# Reading a nanobody interface with a TetR family regulator

The starting design is a 125-residue nanobody, modelled against a mostly helical surface of a TetR family transcriptional regulator (partial sequence) from Corynebacterium diphtheriae.

Target sequence: MTMASLRETKKIATKKALAHAAASLVVEAGLDAATVSAIAQRAGVSQRTFHNYFNSREEALVTFNFECITALVDDMTLLPDDWSLYRKTEAVVLRHLEKDEADPRVALFNFYAQRTPARPRDPN

Starting nanobody: EVQLVESGGGLVQPGGSLRLSCAASGVTFELSLMGWFRQAPGKGREFVATHIDYLGEYRTNYADSVKGRFTISRDNAGNSVYLQMNSLRAEDTAVYYCLFFGLTADDDGTLSMYWGQGTQVTVSS

Predicted complex (target, then binder):
């Protein structure tokens, strides 16, 4: 591992920590409490450091949501090859809904699924 | 706008190799799932392989039927994902579709999913 690779690894870890902090605050205290200032403080960095990685708290939340969704995909690939995509998706979603809410990934998924649309984007 | 262009399909003998490419434009690879699905005549579309990039942390998954024979990889410099298919069998005959899920270059903060048009792979003597 080179010195450049070590710096890259630290930047990645910081970005993940900010995304996790944003999601955790939303779960613990609601969306209004998850200000950039609160997220940065939770992650132990300045607001300027937050803005080095994200333009907004919404971008940080979407980043964590991507991990939540792709973790479901990982689980789907463990299911039998001869199951339809629909059957695999249904099984993984049902299993996810039964998981412990102490896991921020589970809690954030349930939060978005049950409270409000993340963003109204398409009348299409 | 996201575009996915598959290439590399064709006719090959059993035991042969092909390399599929999916050139993606309008995407951000550092937060992406890219993958390959296939559809044989008279069958539903089935999972083949995925490559996930979560902020530089990479994960890959394969269907059991292709493990050890197929390898998914990506070239961030070229915005492409590849499927190296070795030891091909008649059962691998299908239309192969590229999938993208993630943030796009014209990102408005929304995760989006796109499919390619497909490329035909035929394994025959």
């Amino acid at each position: 591992m080179t010195m450049a690779s070590l710096r890259e690894t630290k930047k990645i870890a910081t970005k993940k920590a900010l995304a996790h902090a944003a999601a955790s605050l939303v779960v613990e205290a609601g969306l209004d409490a998850a200000t950039v200032s609160a997220i940065a403080q939770r992650a132990g960095v300045s607001q300027r450091t937050f803005h080095n990685y994200f333009n907004s708290r919404e971008e940080a939340l979407v980043t964590f949501n991507f991990e939540c969704i792709t973790a479901l995909v990982d689980d789907m690939t463990l299911l039998p090859d001869d199951w339809s995509l629909y059957r695999k998706t249904e099984a993984v979603v049902l299993r996810h809904l039964e998981k412990d809410e102490a896991d921020p990934r589970v809690a954030l998924f349930n939060f978005y699924a049950q409270r409000t649309p993340a963003r109204p984007r398409d009348p299409n | 706008e996201v575009q996915l262009v598959e290439s590399g399909g064709g006719l090959v003998q059993p035991g042969g190799s092909l390399r599929l490419s999916c050139a993606a434009s309008g995407v951000t690879f550092e937060l992406s799932l890219m993958g390959w699905f296939r559809q044989a005549p008279g069958k539903g579309r089935e999972f083949v392989a995925t490559h996930i990039d979560y902020l530089g942390e990479y994960r890959t998954n394969y269907a059991d039927s292709v493990k050890g024979r197929f390898t998914i990889s990506r070239d961030n410099a070229g915005n492409s994902v590849y499927l190296q298919m070795n030891s091909l069998r008649a059962e691998d005959t299908a239309v192969y579709y590229c999938l993208f899920f993630g943030l796009t270059a014209d990102d408005d903060g929304t995760l989006s999913m796109y499919w390619g048009q497909g490329t035909q792979v035929t394994v025959s003597s």

Residues are numbered sequentially along each chain, without an antibody numbering scheme. The nanobody's Leu31 and Leu33 (CDR1), Ile52 and Tyr54 (CDR2), and Phe101 and Leu111 (CDR3) gather around the target's Phe66 and Thr70. On one side, the binder's Leu55 and Glu57 reach target Lys15 and Lys16, respectively. On the other, its Arg59 forms a salt bridge with target Asp74, and framework residues meet target Thr77 and Asp81.

Every structure and effect described here comes from computer prediction, not from experiment. Each round makes substitutions in the current lead, the best nanobody so far, and is compared with it.

## Round 1: L33T

What happens when Leu33 in CDR1 becomes threonine? The variant is predicted to bind far worse, and the starting design stays in place. Leucine rests against the target's Thr70 and Val73, while the variant has no reliable pose. A shorter, more polar side chain probably covers that patch poorly.

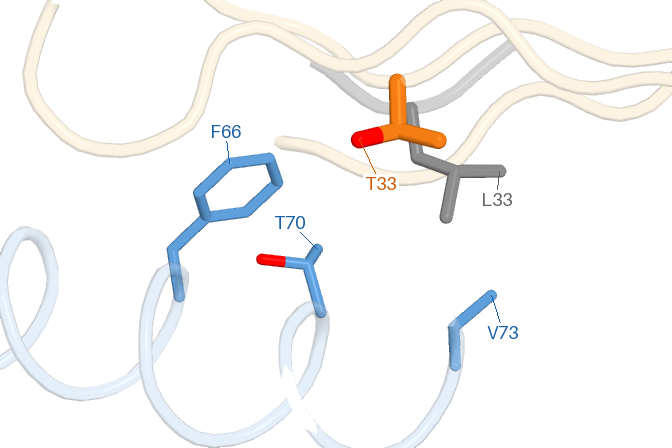
L33T, overlaid on the earlier pose near target Phe66, Thr70 and Val73, with the old side chain gray, the new one orange and target residues blue. Throughout, dashed lines are the polar contacts of just the one model drawn; the text goes by what most predictions agree on, which may be fewer bonds.

## Round 2: Y54R

How does arginine fare in place of Tyr54 in CDR2? It is predicted to weaken binding and is dropped. Tyrosine lies against the target's Lys16, Thr63, Phe66 and Glu67. The variant's placement is uncertain, but a flexible, charged chain may be a poor stand-in for a flat ring.

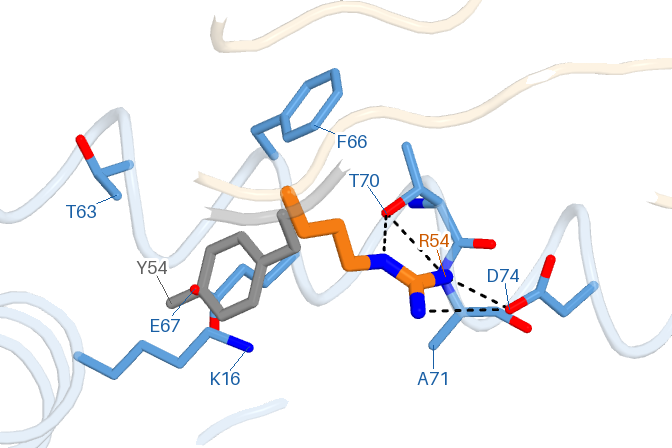
Y54R with target Lys16, Thr63, Phe66 and Glu67 among the surrounding residues.

## Round 3: G102S + L111I

What follows from G102S + L111I in CDR3? The modelled interaction gets much weaker, so neither is kept. Gly102 only grazes the target's Phe66, whereas Leu111 nestles against its Val62, Asn65 and Phe66. No dependable pose emerges. Serine could crowd the loop, or isoleucine's earlier branch could spoil the fit, and the two effects cannot be separated.

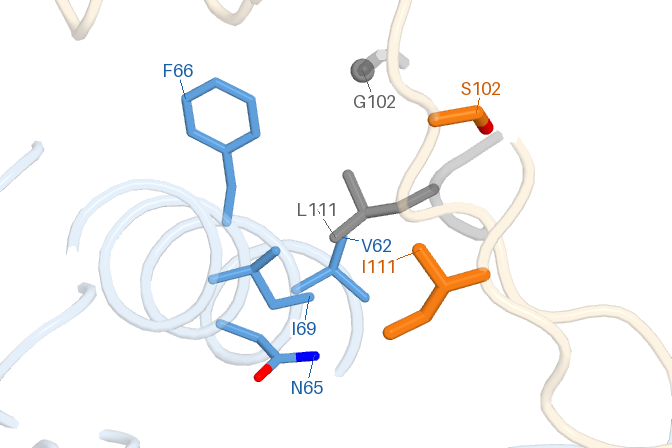
G102S + L111I, overlaid on the earlier pose beside target Val62, Asn65, Phe66 and Ile69.

## Round 4: L31I

What does exchanging Leu31 in CDR1 for its isomer do? The isoleucine variant is expected to be a weaker binder and is set aside. Leucine touches the target's Thr63 and Phe66; the new contacts cannot be read with confidence. Since both side chains are equally large and nonpolar, shape is the likely issue.

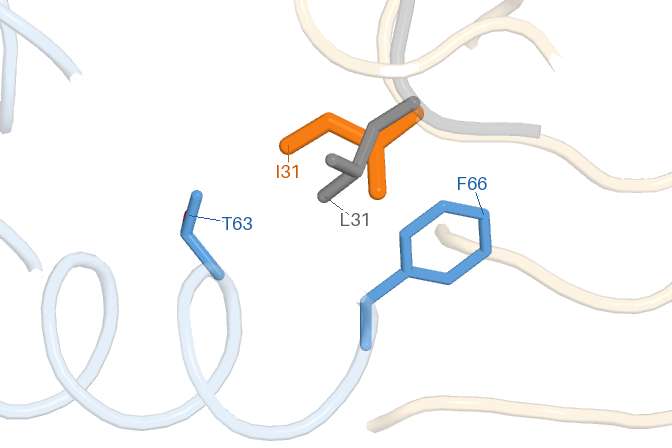
L31I beside target Thr63 and Phe66.

## Round 5: L55N + D108G

What comes of pairing L55N in CDR2 with D108G in CDR3? The pair is predicted to bind far more weakly and is discarded. Leu55 leans on the target's Lys15 and Thr63, while Asp108 has no consistent partner. Lost nonpolar contact or a looser CDR3 could be responsible, but the variant gives no trustworthy pose to examine.

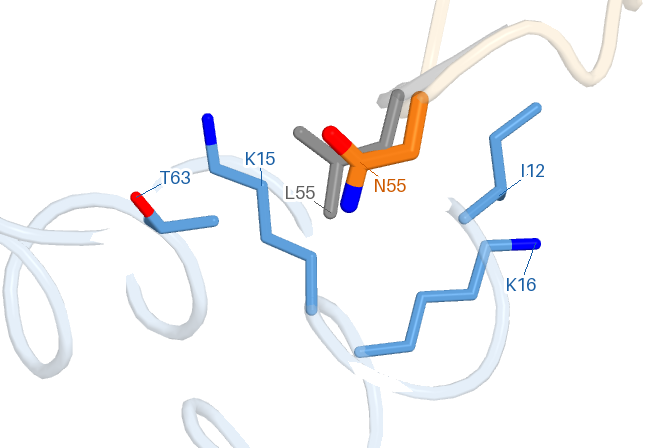
L55N, overlaid on the earlier pose near target Ile12, Lys15, Lys16 and Thr63.

## Round 6: L103P

How does the design respond to proline in place of Leu103 in CDR3? It is predicted to bind more tightly, and this variant becomes the current lead. Leucine merely brushes the target's Val62, but proline sits against it. The ring restricts the backbone and may hold the loop in a shape that suits this nonpolar spot.

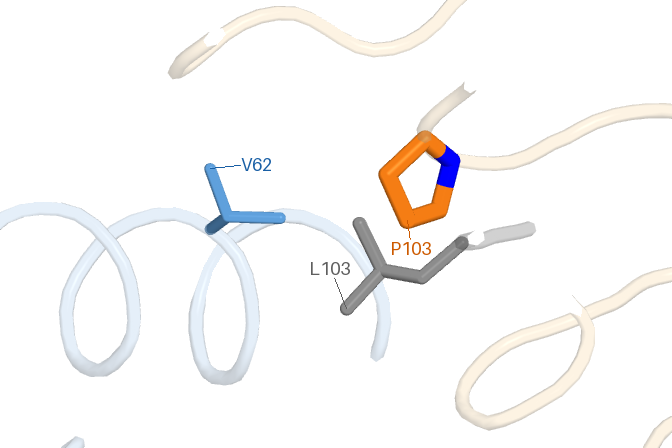
L103P next to target Val62.

## Round 7: I52T + D108P

What is the effect of I52T in CDR2 together with D108P in CDR3? The modelled interaction gets stronger, and both join Pro103 in the current lead. Thr52, branched like isoleucine, keeps the contacts with target Phe66 and Thr70. Asp108 only skims target Arg119, whereas Pro108 settles against target Glu59, and the binder's Tyr54 leaves target Thr63. Proline may steady CDR3 while removing a negative charge near an acidic residue, but neither substitution can be credited alone.

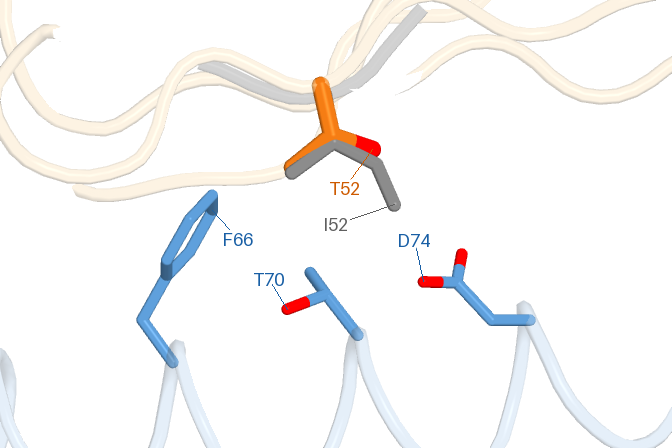
I52T with target Phe66, Thr70 and Asp74.

## Round 8: G109W

What happens when Gly109 in CDR3 becomes tryptophan? The variant is predicted to bind worse and is not retained. Glycine lightly touches the target's Glu58 and Val62; tryptophan presses against its Glu58 and Glu59. The binder's Tyr54 regains target Thr63, but Pro108 loses target Glu59 and Leu55 loses a contact the lead makes with target Lys16. The added bulk may displace neighbours for little return.

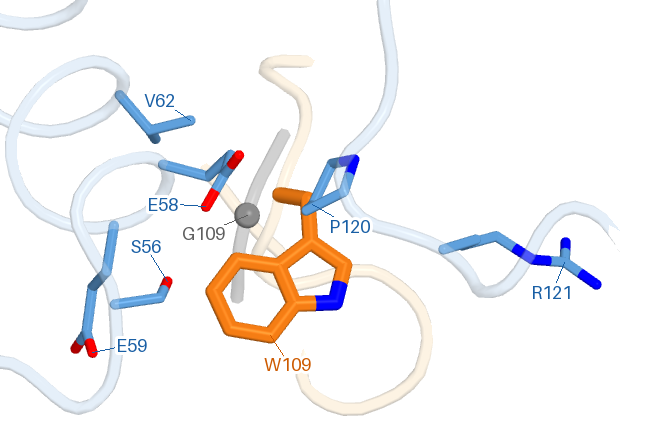
G109W among target residues including Glu58, Glu59 and Val62.

## Round 9: E30D + Y114F

How do E30D in CDR1 and Y114F in CDR3 compare with the current lead? Predicted binding is about the same, and the lead stands. Glu30 forms a salt bridge with target Lys15, which the shorter aspartate hardly reaches. Neither ring at position 114 holds a steady contact, and the binder's Ser65 loses a hydrogen bond to target Asp81. Both lost polar links appear dispensable here.

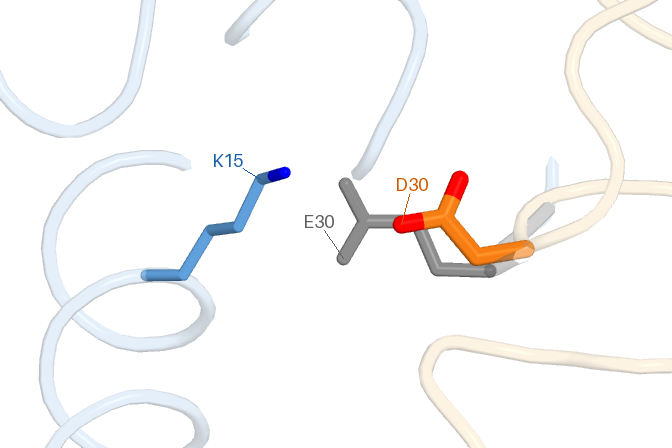
E30D near target Lys15.

## Round 10: L31D

What does aspartate do in place of Leu31? It is predicted to weaken binding sharply and is rejected. The variant cannot be placed reliably. Leucine sits against the target's Thr63 and Phe66, where a carboxylate would probably give up water without finding a compensating charge.

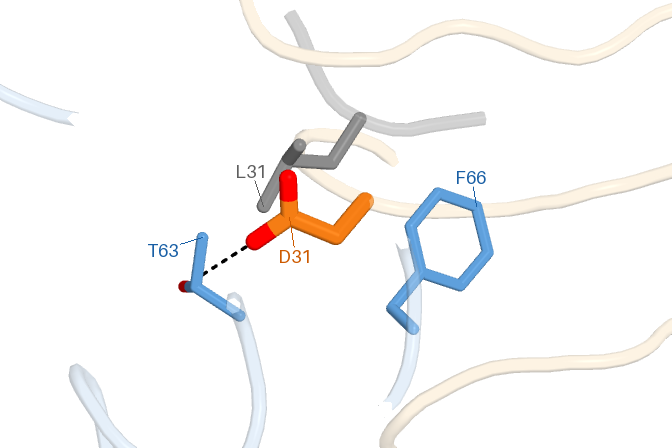
L31D with target Thr63 and Phe66.

## Round 11: L31A + G102P

What results from L31A + G102P? This design is expected to be a much weaker binder, leaving the current lead unchanged. No convincing pose is found. Alanine may fall short of leucine's partners, target Thr63 and Phe66, while proline may distort CDR3 where glycine just skirts that same phenylalanine. Either could account for the loss.

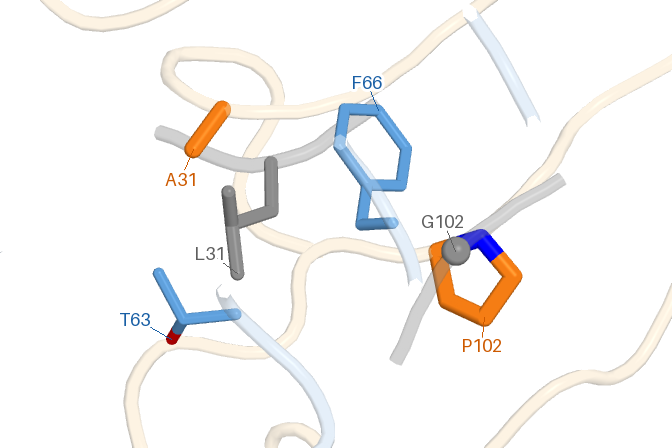
L31A + G102P, overlaid on the earlier pose by target Thr63 and Phe66.

## Round 12: Y54I

How does isoleucine serve in place of Tyr54? The modelled interaction becomes far weaker, so tyrosine stays. Isoleucine still meets the target's Phe66 and Glu67, but loses the contact with target Lys16 and the hydrogen bond that the lead's tyrosine makes to Glu67. The Ser65 hydrogen bond to target Asp81 also goes. Nonpolar character alone seems insufficient at position 54.

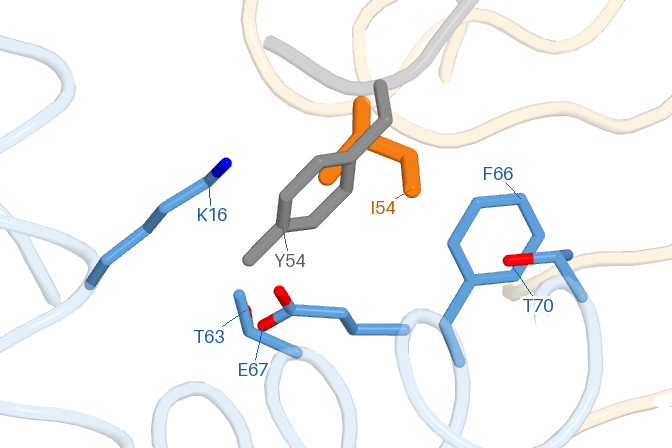
Y54I amid target Lys16, Thr63, Phe66, Glu67 and Thr70.

## Round 13: L55W + G109Y

What happens with two aromatic substitutions, L55W + G109Y? Predicted binding hardly changes, and neither is carried forward. Trp55 keeps target Lys15, trades Lys16 for the target's Phe54 and Glu59, and hydrogen-bonds to its Thr63. Tyr109 reaches target Glu58 and Glu59. The binder's Tyr54 and Glu57 gain target Ile12, and Tyr54 regains Thr63. However, the binder's Glu30, Asn61 and Asp64 lose polar links to target Lys15, Thr77 and Asp81, respectively. Gains and losses may cancel.

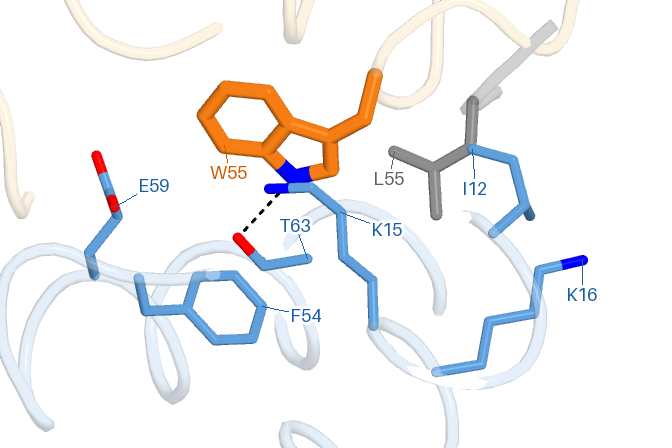
L55W with target Ile12, Lys15, Lys16, Phe54, Glu59 and Thr63.

## Round 14: L31S

Where does changing Leu31 to serine leave the design? It is predicted to bind much more weakly, and leucine remains. Serine touches target Phe66 but no longer Thr63, which the binder's Tyr54 picks up. A small polar side chain probably leaves too much of this patch uncovered.

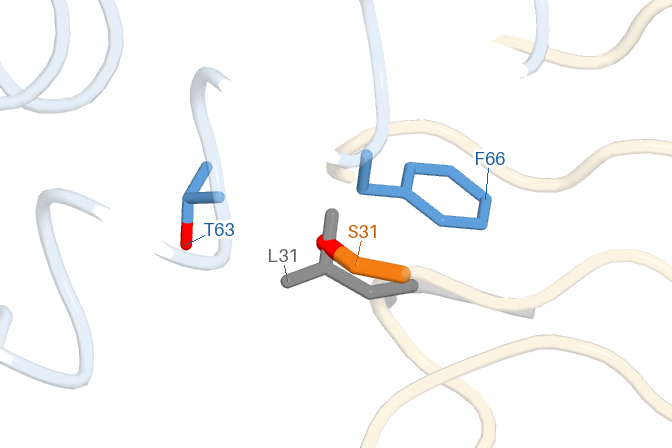
L31S alongside target Thr63 and Phe66.

## Round 15: L31V + Y54D

What does the combination L31V + Y54D do? It is predicted to bind worse and is passed over. Val31 keeps target Phe66 but loses Thr63. Asp54 also keeps Phe66, but gives up target Lys16 and replaces the hydrogen bond to target Glu67 with a close approach of like charges. Both changes plausibly cost something, although the contacts do not explain why the loss is smaller than with Y54I alone.

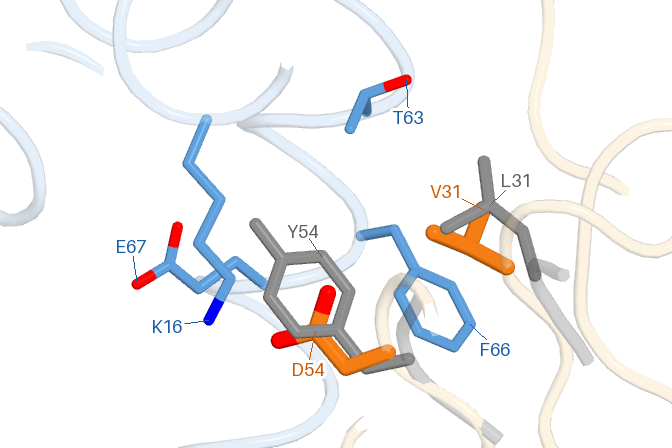
L31V + Y54D near target Lys16, Thr63, Phe66 and Glu67.

## Round 16: Y114Q

What follows when Tyr114 becomes glutamine? The modelled interaction is essentially unchanged, as is the current lead. Neither side chain engages the target consistently, which probably explains the tolerance. Elsewhere, the binder's Arg59 rests more closely against target Asp74, and Ser65 loses a hydrogen bond to target Asp81.

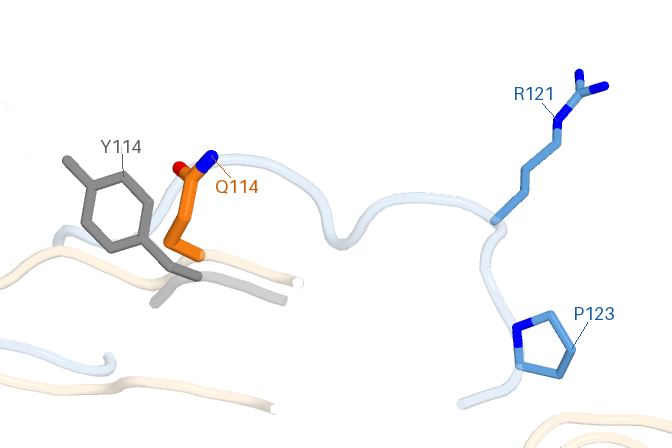
Y114Q with target Arg121 and Pro123.

## Round 17: L31F

How does phenylalanine compare with Leu31? The variant is expected to be a weaker binder and is not adopted. The ring keeps target Thr63 and Phe66 and adds Val62, while the binder's Tyr54 regains Thr63. Yet Pro103 loses Val62, and Ser65 loses a hydrogen bond to target Asp81. The larger side chain may be taking space from CDR3.

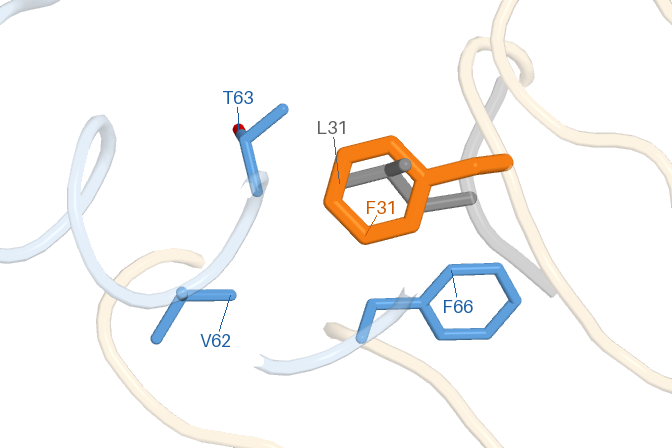
L31F against target Val62, Thr63 and Phe66.

## Round 18: T52A

What happens when Thr52 becomes alanine? The design is predicted to bind far worse, so threonine is kept. Threonine contacts target Phe66 and Thr70, whereas alanine scarcely reaches Thr70. The binder's Phe101 also loses Thr70 and Ser65 loses its hydrogen bonds to target Asp81, though Tyr54 regains target Thr63. Removing the branched side chain probably leaves a gap that unsettles the surrounding interface.

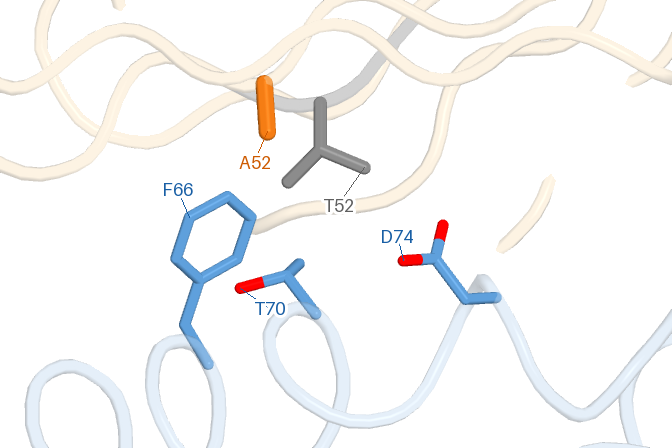
T52A by target Phe66, Thr70 and Asp74.

## The resulting design

The best design overall is the lead from round 7, carrying I52T + L103P + D108P. It is predicted to bind far better than the start, with moderate confidence in the modelled interface.

Final nanobody: EVQLVESGGGLVQPGGSLRLSCAASGVTFELSLMGWFRQAPGKGREFVATHTDYLGEYRTNYADSVKGRFTISRDNAGNSVYLQMNSLRAEDTAVYYCLFFGPTADDPGTLSMYWGQGTQVTVSS

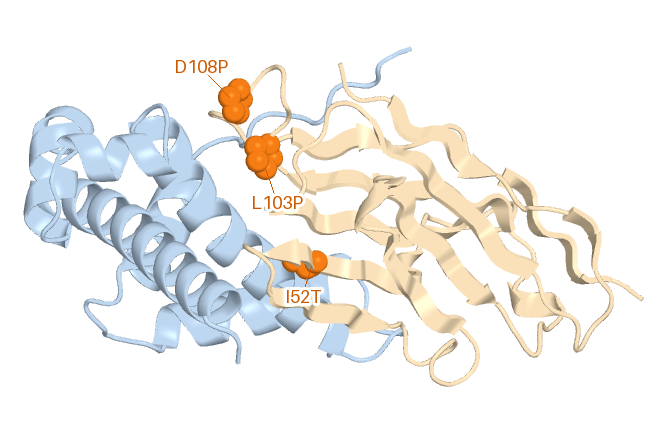
The whole final complex, with the target pale blue, the nanobody pale orange and the side chains that differ from the start as orange spheres.

## What this target wants from a binder

The predictions favor close, mostly nonpolar cover of the helix bearing the target's Val62, Thr63, Phe66 and Thr70. The binder's position 31 prefers leucine: smaller, larger, charged and differently branched replacements all fare worse, some in paired substitutions. Leucine also beats threonine at 33. Position 52 appears to need some bulk, as in threonine or isoleucine. Position 54 favors tyrosine, which spans target Lys16 and Phe66 and hydrogen-bonds to Glu67.

In CDR3, the predictions favor proline at 103 and, alongside Thr52, at 108. Keeping the binder's Leu55, Gly102 and Leu111 is prudent, though none is tested alone. Its Phe101 and its Arg59 salt bridge to target Asp74 remain in the final interface but are never varied. Position 114 is tolerant, and the binder's Glu30 salt bridge seems optional.

The modelled results argue against shrinking the side chains around target Phe66, placing charges at binder positions 31 or 54, and adding bulk at 31 or 109 that displaces neighbouring contacts.